Tuning a nanobody against a dodder pectinesterase inhibitor domain

A helical surface that mixes oily and charged side chains poses an awkward chemical problem: a binder must cover the hydrocarbon without stranding the charges beside it. The target here, a pectinesterase inhibitor domain-containing protein from Cuscuta sect. Cleistogrammica, offered such a surface to a nanobody of 114 residues. All the structures and binding effects that follow were computed, and none was measured in a laboratory.

Target sequence: MFLFTICLCIPANVKAADLVSTICSETPNQKFCSDFLKPFNTPGTTLLGLAQKTVESSVTYVRLVYDEVHVREIDTMLKNHELHNSFNKCGLAYTKAVNDLIDIGTALKSGGGGGGYRTVHSLAANAVQEIDTCDKLFTPPNGEPFDFKELAGKARYVCSIVLALANHLIAGKF

Starting nanobody: DVQLQESGGGLVQAGGSLRLSCAASGSISSFLAMGWWRQAPGKEREFVARILSGGSTYLADSVKGRFTISIDSAENTLALQMNRLKPEDTAVYYCFAFEFREYWGQGTQVTVSS

The two are predicted to dock like this:
Amino acid sequence: MFLFTICLCIPANVKAADLVSTICSETPNQKFCSDFLKPFNTPGTTLLGLAQKTVESSVTYVRLVYDEVHVREIDTMLKNHELHNSFNKCGLAYTKAVNDLIDIGTALKSGGGGGGYRTVHSLAANAVQEIDTCDKLFTPPNGEPFDFKELAGKARYVCSIVLALANHLIAGKF
Amino acid sequence: DVQLQESGGGLVQAGGSLRLSCAASGSISSFLAMGWWRQAPGKEREFVARILSGGSTYLADSVKGRFTISIDSAENTLALQMNRLKPEDTAVYYCFAFEFREYWGQGTQVTVSS
């Protein structure tokens, strides 16, 4: 049993490195997570600061994947009705995921007190769910195009990083 | 840190063509996306075109059919081929890249005269 209070003040580079390692151990792809967080892991970074920067980048990342959904919806319109329909419905899911991430950013600016971090967590979990919903919209015989599935997988990794950050914000461990 | 440098801007008559290039200090294959934005005097920066690492392209409606975006992996450059240029295409054109954060070039002036 530890006999000391956990300090929320993070020492420079050593504590920040432990923070990234700790967060990424909870994500499905630790290398992706580490690479994603590295640009924001600067001296003096707090858990909240890391989360704020990460969510801003996450919005951009998932929007770029959403843009690809839109491209594929258009490209399949005259070539493959079933894929077109799947990408159209994926567009709805990705719109919701982007909005969830935007709302997380807003909630984090408000300081998160009084249950704001639980709202952040719920929004992050919903974003992951929306990405998963898109993957389920592809049916035989076409299935989900492999190159899109890889891209969607990266969007899921991004949302999972945000969820892991939300877990630690609730716990107050950093 | 990634540096982006544009080239190929200049003055051209309406109906003419220009090819912009953007050189990157790091491997362009490492970016999720690269693209072009433009800013006319007194206006906000607007999207022109982007290409994803897998080769998929997306262009603004105002330039579809006239502009083409491409990557030359051997030269480590992003290109924008601009055909049938119009005076309203006059702007500073910025190279853009994204991988976990945004990177922007300094811009190159394109001027299309009547």
């Amino acid at each position: 049993m530890f006999l000391f209070t956990i300090c929320l003040c993070i020492p420079a580079n050593v504590k920040a490195a432990d923070l990234v390692s700790t967060i990424c151990s909870e994500t499905p792809n630790q290398k992706f997570c580490s690479d994603f967080l590295k640009p924001f892991n600067t001296p003096g970074t707090t858990l909240l600061g890391l989360a704020q920067k990460t969510v801003e980048s996450s919005v951009t990342y998932v929007r770029l994947v959403y843009d690809e959904v839109h491209v594929r919806e258009i490209d399949t319109m005259l070539k493959n009705h079933e894929l077109h329909n799947s990408f159209n419905k994926c567009g709805l899911a990705y719109t919701k995921a982007v909005n969830d991430l935007i709302d997380i950013g807003t909630a984090l600016k408000s300081g998160g007190g009084g249950g704001g971090y639980r709202t952040v967590h719920s929004l992050a979990a919903n974003a992951v769910q929306e990405i998963d919903t898109c993957d389920k919209l592809f049916t035989p015989p076409n299935g989900e195009p492999f190159d899109f599935k890889e891209l969607a997988g990266k969007a899921r990794y991004v949302c999972s990083i945000v969820l892991a950050l939300a877990n630690h914000l609730i716990a107050g461990k950093f | 840190d990634v540096q982006l440098q544009e080239s190929g801007g200049g003055l051209v008559q309406a109906g003419g063509s220009l090819r912009l290039s953007c050189a990157a200090s790091g491997s362009i294959s490492s970016f999720l996306a690269m693209g072009w934005w433009r800013q006319a005097p007194g206006k906000e920066r607007e999207f022109v075109a982007r290409i994803l690492s897998g080769g998929s392209t997306y262009l603004a409606d105002s330039v579809k059919g006239r502009f083409t975006i491409s990557i030359d992996s051997a030269e480590n450059t992003l290109a924008l081929q601009m055909n049938r240029l119009k005076p309203e295409d006059t702007a500073v054109y910025y190279c853009f890249a994204f991988e976990f954060r945004e990177y922007w070039g300094q811009g190159t002036q394109v001027t299309v005269s009547s």

Numbering runs sequentially along each chain and follows no antibody convention. In the starting model, the binder's CDR1 residues L32 and A33 lay against target L64, with L32 also touching Y61. In CDR2, L52 and S56 met target E68, and Y58 rested on V71. From CDR3, F98 covered target T60, Y61 and L64, F100 sat among F32, D35, F36 and Y61, and R101 leaned on P39. Every mutation was made in the binder, and each mutant was built on and compared with the current lead, the best design up to that point.

R101K was predicted to outperform the starting design. This CDR3 arginine had rested against target P39, and the lysine did the same. Both offer a positive charge on a hydrocarbon stem that can lie along a proline ring, so the contacts did not explain the gain. The mutant became the current lead.

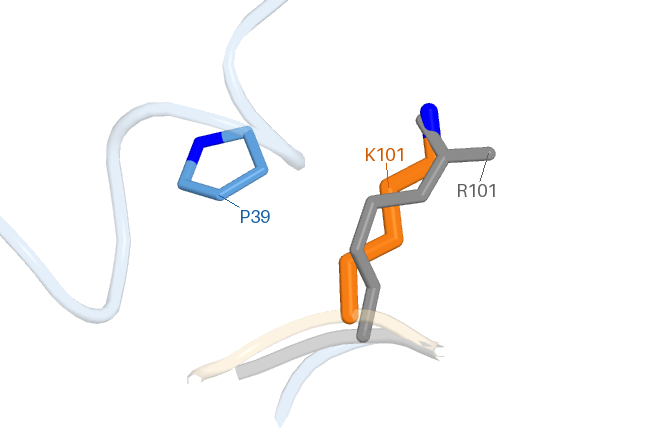
R101K beside target P39, with the old side chain in gray, the new one in orange and target residues in blue. The close-ups each come from a single predicted structure, whose polar contacts are dashed; the description keeps to bonds found in a majority of the models.

With R50K, the modelled hold on the target was about unchanged. In the current lead, R50 of CDR2 formed a salt bridge with target E68, whereas the lysine paired with the neighbouring D67. Binder L52 also picked up D67, and S56 reached V71. Either acid seemed an acceptable partner for a positive charge here, but with nothing gained, the arginine stayed.

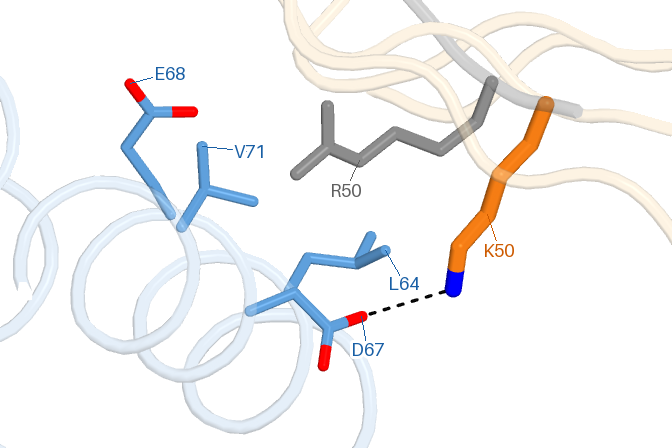
R50K with target L64, D67, E68 and V71.

Predicted affinity fell sharply with F100L. The CDR3 phenylalanine had nestled against target F32, D35, F36 and Y61 while its backbone hydrogen-bonded to S57. With leucine, the nanobody could not be placed reliably on the target. Leucine is hydrophobic too, but probably lacked the broad, flat face that suited this aromatic cluster.

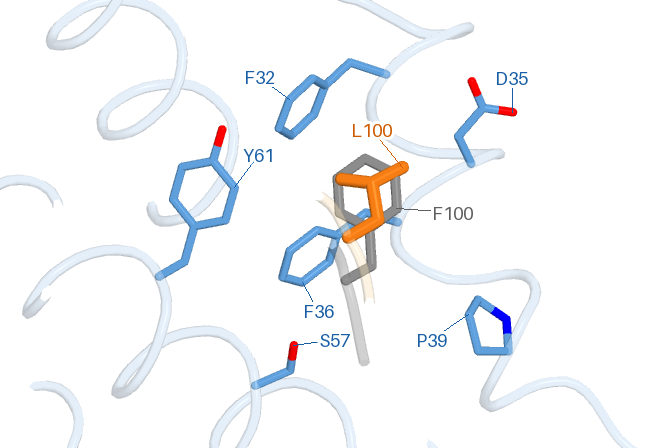
F100L with target F32, D35, F36, P39, S57 and Y61.

Carrying F100M, the binder was expected to fall far behind the current lead. Again no trustworthy pose emerged, so there were no new contacts to read. Methionine is long and can mould itself to many pockets, yet it apparently could not stand in for a rigid ring against target F32 and F36.

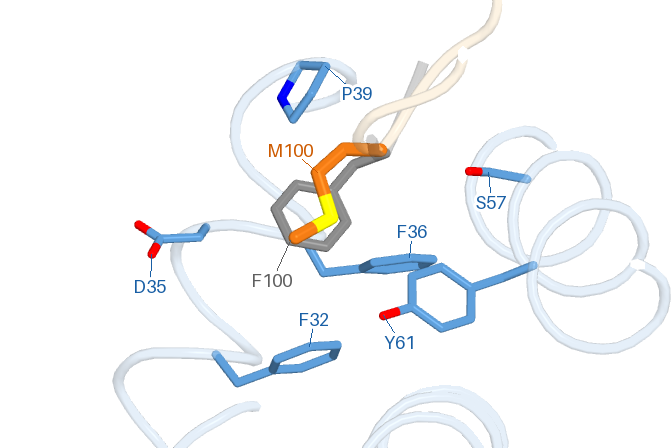
F100M with target F32, D35, F36, P39, S57 and Y61.

The computed change in binding for F100Q was a decrease. Glutamine kept the backbone hydrogen bond to target S57, added one to the backbone of D35, and lay against F36, P39 and F40, leaving F32 and Y61. Farther off, binder A33 lost L64, R50 lost its salt bridge to E68, and Y58 lost V71. The new hydrogen bond may be why this polar residue cost less than leucine or methionine, but it did not make up for the ring.

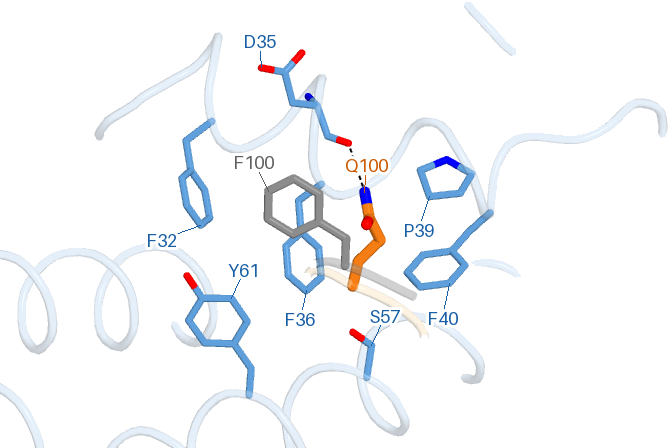
F100Q with target F32, D35, F36, P39, F40, S57 and Y61.

When A33K was tried, binding dropped steeply in the model. The CDR1 alanine had set its methyl group against target L64, and the lysine mutant had no dependable binding mode. A long, charged side chain probably found neither room nor a partner so close to that leucine, though this mutant could not separate size from charge.

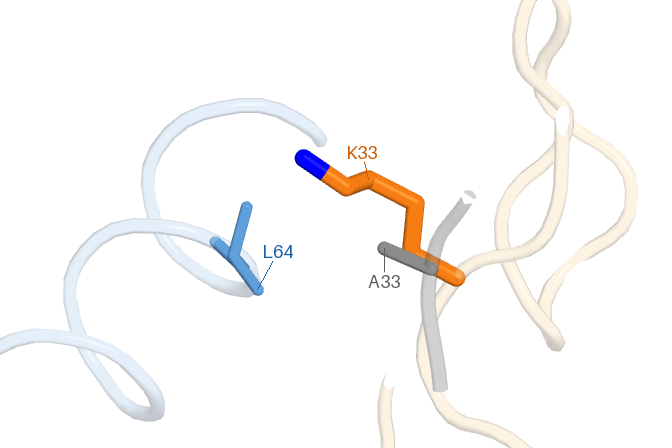
A33K beside target L64.

F98L was predicted to underperform the current lead by a wide margin. Leucine at this CDR3 position touched the same target residues as phenylalanine had: T60, Y61 and L64. Around it, binder F100 lost Y61, while R50 gained L64, K101 gained F40 and E102 gained T60. Touching the same neighbours need not mean fitting them equally well, and the smaller, branched side chain probably covered them less fully.

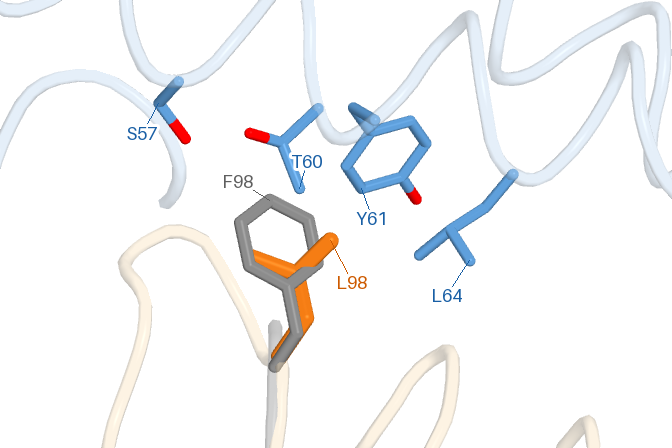
F98L with target S57, T60, Y61 and L64.

With F100V, the predicted grip loosened greatly. Valine preserved the backbone hydrogen bond to target S57 and touched F36 and P39, but no longer reached F32, D35 or Y61. Binder K101 picked up F40. Since the backbone bond survived, the loss pointed to the side chain, and no substitute tried here had matched the aromatic ring.

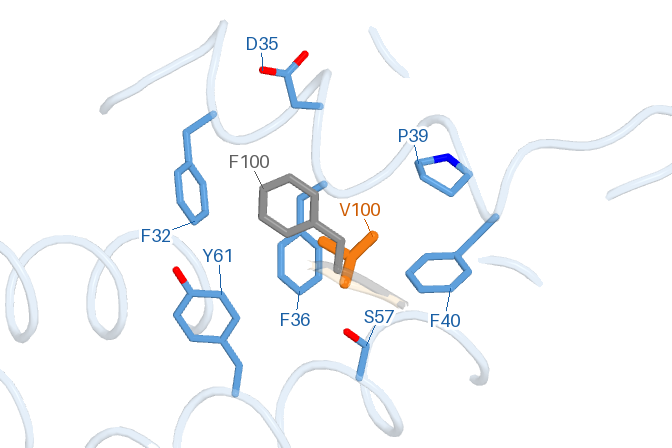
F100V with target F32, D35, F36, P39, F40, S57 and Y61.

Computed affinity was roughly retained with E99Q. The CDR3 glutamate had only grazed target Y61, and the glutamine made no lasting contact. Elsewhere, binder L52 gained L151 and E102 gained T60, while L32 lost L64 and F100 lost Y61. Removing this charge made little apparent difference in this background, and the current lead still carried R101K alone.

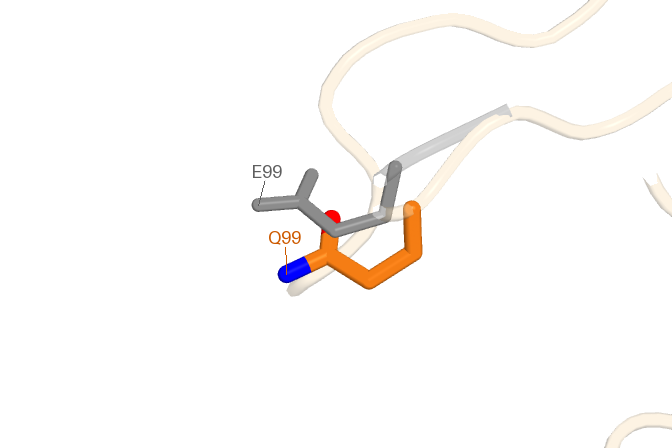
E99Q, with no target residue close enough to be drawn.

With L52K in place, the binder was expected to trail the current lead badly. The CDR2 leucine had lain against target E68, so a lysine might have seemed a natural partner for the acid, but the mutant gave no credible pose. Target L64 and L151 were also nearby, and the position probably needed a nonpolar surface more than another charge.

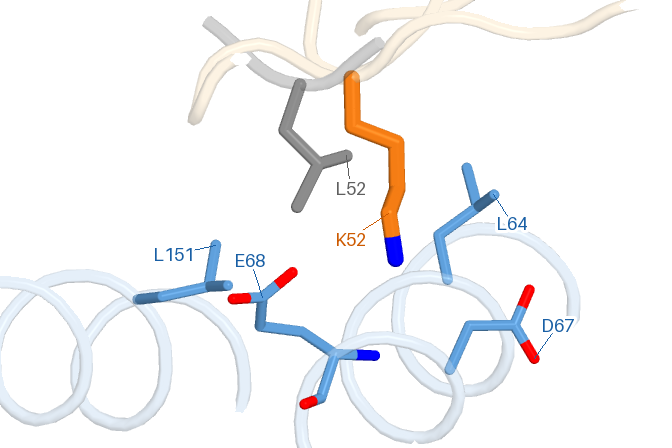
L52K with target L64, D67, E68 and L151.

For S56R, the predicted effect on binding was a decline. The CDR2 serine had hydrogen-bonded to target E68. Arginine formed salt bridges with E68 and D75, but also pressed against the like-charged R72. Meanwhile binder R50 gave up E68 for D67 and touched L64. Repulsion from R72 and competition with R50 for the same acid may have outweighed the new ion pairs.

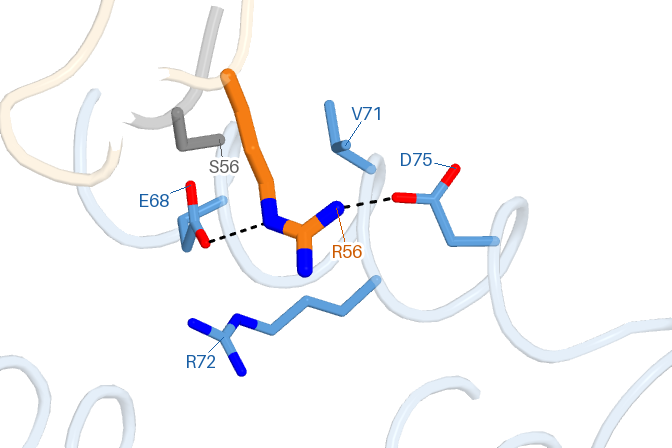
S56R with target E68, V71, R72 and D75.

On trying Y58R, binding rose according to the model. The CDR2 tyrosine had simply rested on target V71. Arginine kept that contact, lay along D67 and formed a salt bridge with it, and binder R50 now engaged D67 as well as E68. Binder L52 gained L151 and E102 gained T60, while L32 lost L64 and F100 lost Y61. Those shifts had also accompanied E99Q without benefit, so the charge pairing at D67 was the likelier cause. Y58R+R101K became the current lead.

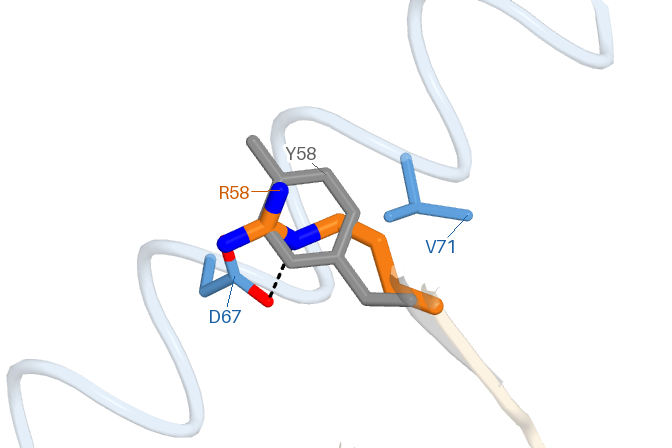
Y58R with target D67 and V71.

R50Y was predicted to perform far worse than this lead. Tyrosine lay against target L64 and D67 and hydrogen-bonded to D67, replacing the arginine's salt bridges to D67 and E68. Binder L32 and F100 recovered L64 and Y61 respectively, while L52 lost L151 and E102 lost T60. A neutral hydroxyl appeared to be a poor substitute for a cation facing adjacent acids.

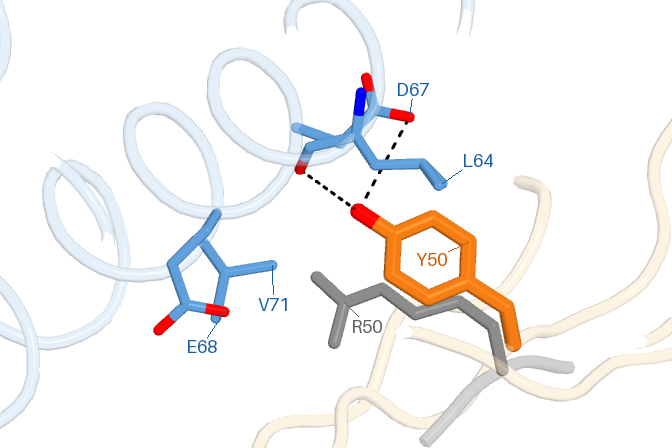
R50Y with target L64, D67, E68 and V71.

With R50S, the computed hold slackened markedly. Serine made no persistent contact, so the salt bridges from this position to target D67 and E68 were gone. Among other shifts, binder R58 slipped off V71, L52 left L151, and E102 lost its hydrogen bond to T60. A large and a small neutral residue had now both fared poorly where lysine, in an earlier lead, had been tolerated, which suggested that positive charge was the requirement.

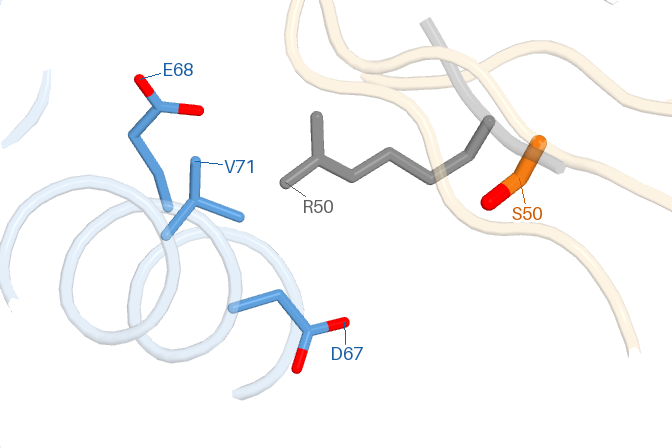
R50S with target D67, E68 and V71.

E99Q, this time made alongside Y58R+R101K, improved the predicted affinity. Neither glutamate nor glutamine held a stable contact with the target, and binder A33 and F98 both lost L64, so the contacts offered no explanation. Shedding a negative charge may help near an acidic surface, but the same mutation had been neutral before Y58R, so any benefit seemed to depend on context. Y58R+E99Q+R101K became the current lead.

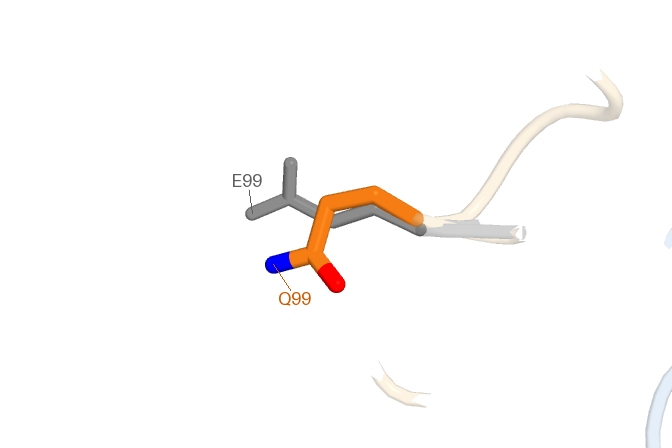
E99Q, shown without target residues because none lies near enough.

Carrying L52H, the binder was expected to lag far behind the current lead. Leucine had by now spanned target L64, E68 and L151, and histidine kept only L64. Binder L32, A33 and R50 gained contact with L64, but R50 lost its salt bridge to E68, R58 no longer lay along D67, and L32 left K154. As with lysine, a more polar residue seemed ill suited to the space between the target's leucines.

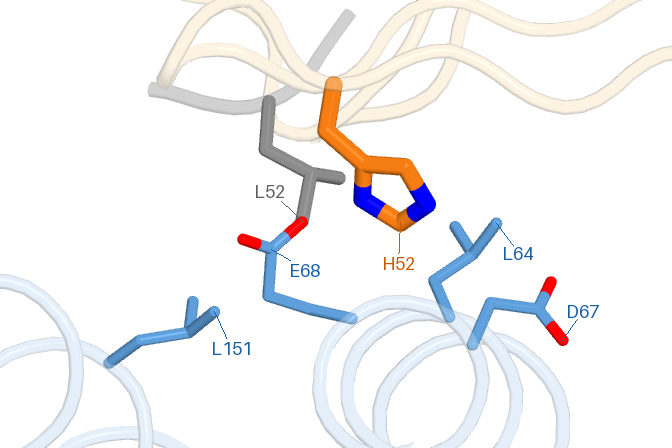
L52H with target L64, D67, E68 and L151.

The modelled change for F98H was a large loss of binding. Phenylalanine in this lead lay against target S57, T60 and Y61. Histidine kept T60 and Y61 and made hydrogen bonds to S57, including its backbone. Binder S53 also hydrogen-bonded to K154, while L52 lost L64. Leucine had preserved the hydrophobicity and histidine the flat ring, and their similar fates suggested that this position needed both.

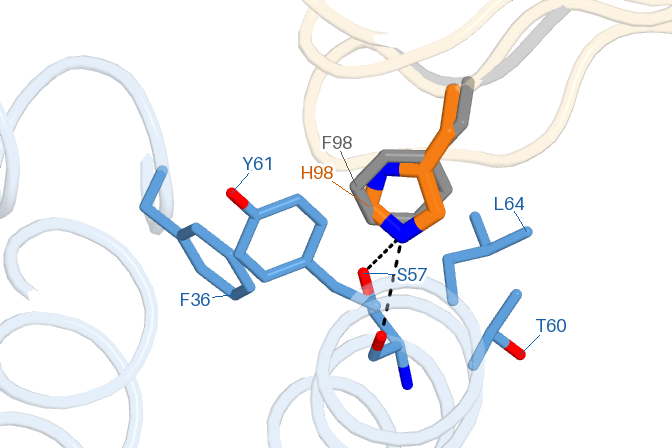
F98H with target F36, S57, T60, Y61 and L64.

When S56L was tried, binding held about steady in the model. Leucine exchanged the serine's hydrogen bond to target E68 for nonpolar contact with the same residue. Binder L32 gained F32, R50 settled against E68 and S53 hydrogen-bonded to K154, while L52 lost L64. The serine's bond thus looked replaceable, and the earlier trouble with arginine more likely came from charge than bulk. The serine was kept.

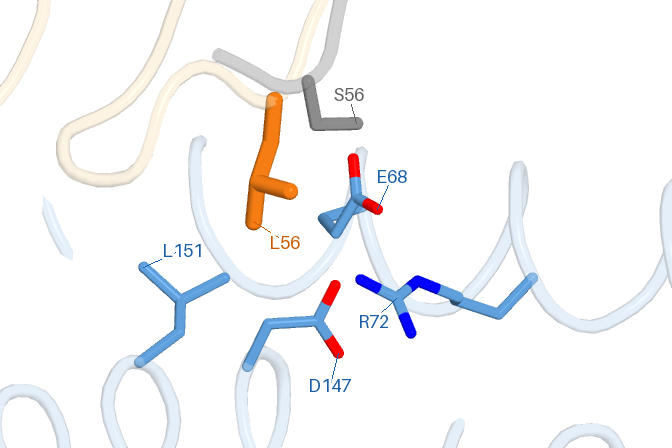
S56L with target E68, R72, D147 and L151.

The best design overall was Y58R+E99Q+R101K. It was predicted to bind far better than the starting nanobody, and its interface was modelled with confidence.

Final nanobody: DVQLQESGGGLVQAGGSLRLSCAASGSISSFLAMGWWRQAPGKEREFVARILSGGSTRLADSVKGRFTISIDSAENTLALQMNRLKPEDTAVYYCFAFQFKEYWGQGTQVTVSS

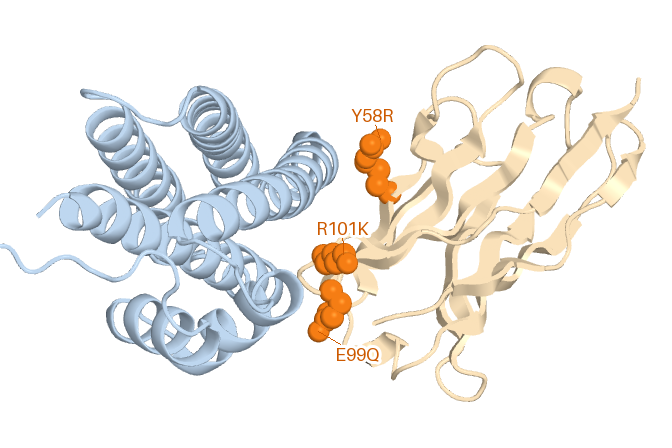
The whole final complex, with the target in pale blue, the binder in pale orange and the side chains that differ from the start as orange spheres.

The predictions favored a binder that met this target with nonpolar rings in one region and well-placed cations in another. In CDR3, they favored phenylalanine at 98, against target S57, T60 and Y61, and at 100, against F32, D35 and F36. In CDR2, they favored a positive charge at 50 facing target D67 and E68, an arginine at 58 spanning D67 and V71, and a leucine at 52 lying across L64, E68 and L151. Lysine at 101 and, once R58 was present, glutamine at 99 helped for reasons the contacts did not reveal, while position 56 accepted either serine or leucine.

The changes to avoid, on these predictions, were aliphatic or polar substitutes for either phenylalanine, a neutral residue at 50, lysine or histidine at 52, lysine in place of the small A33, and an arginine at 56 beside target R72. New hydrogen bonds did not make up for a lost phenyl ring or a lost salt bridge in any of these models.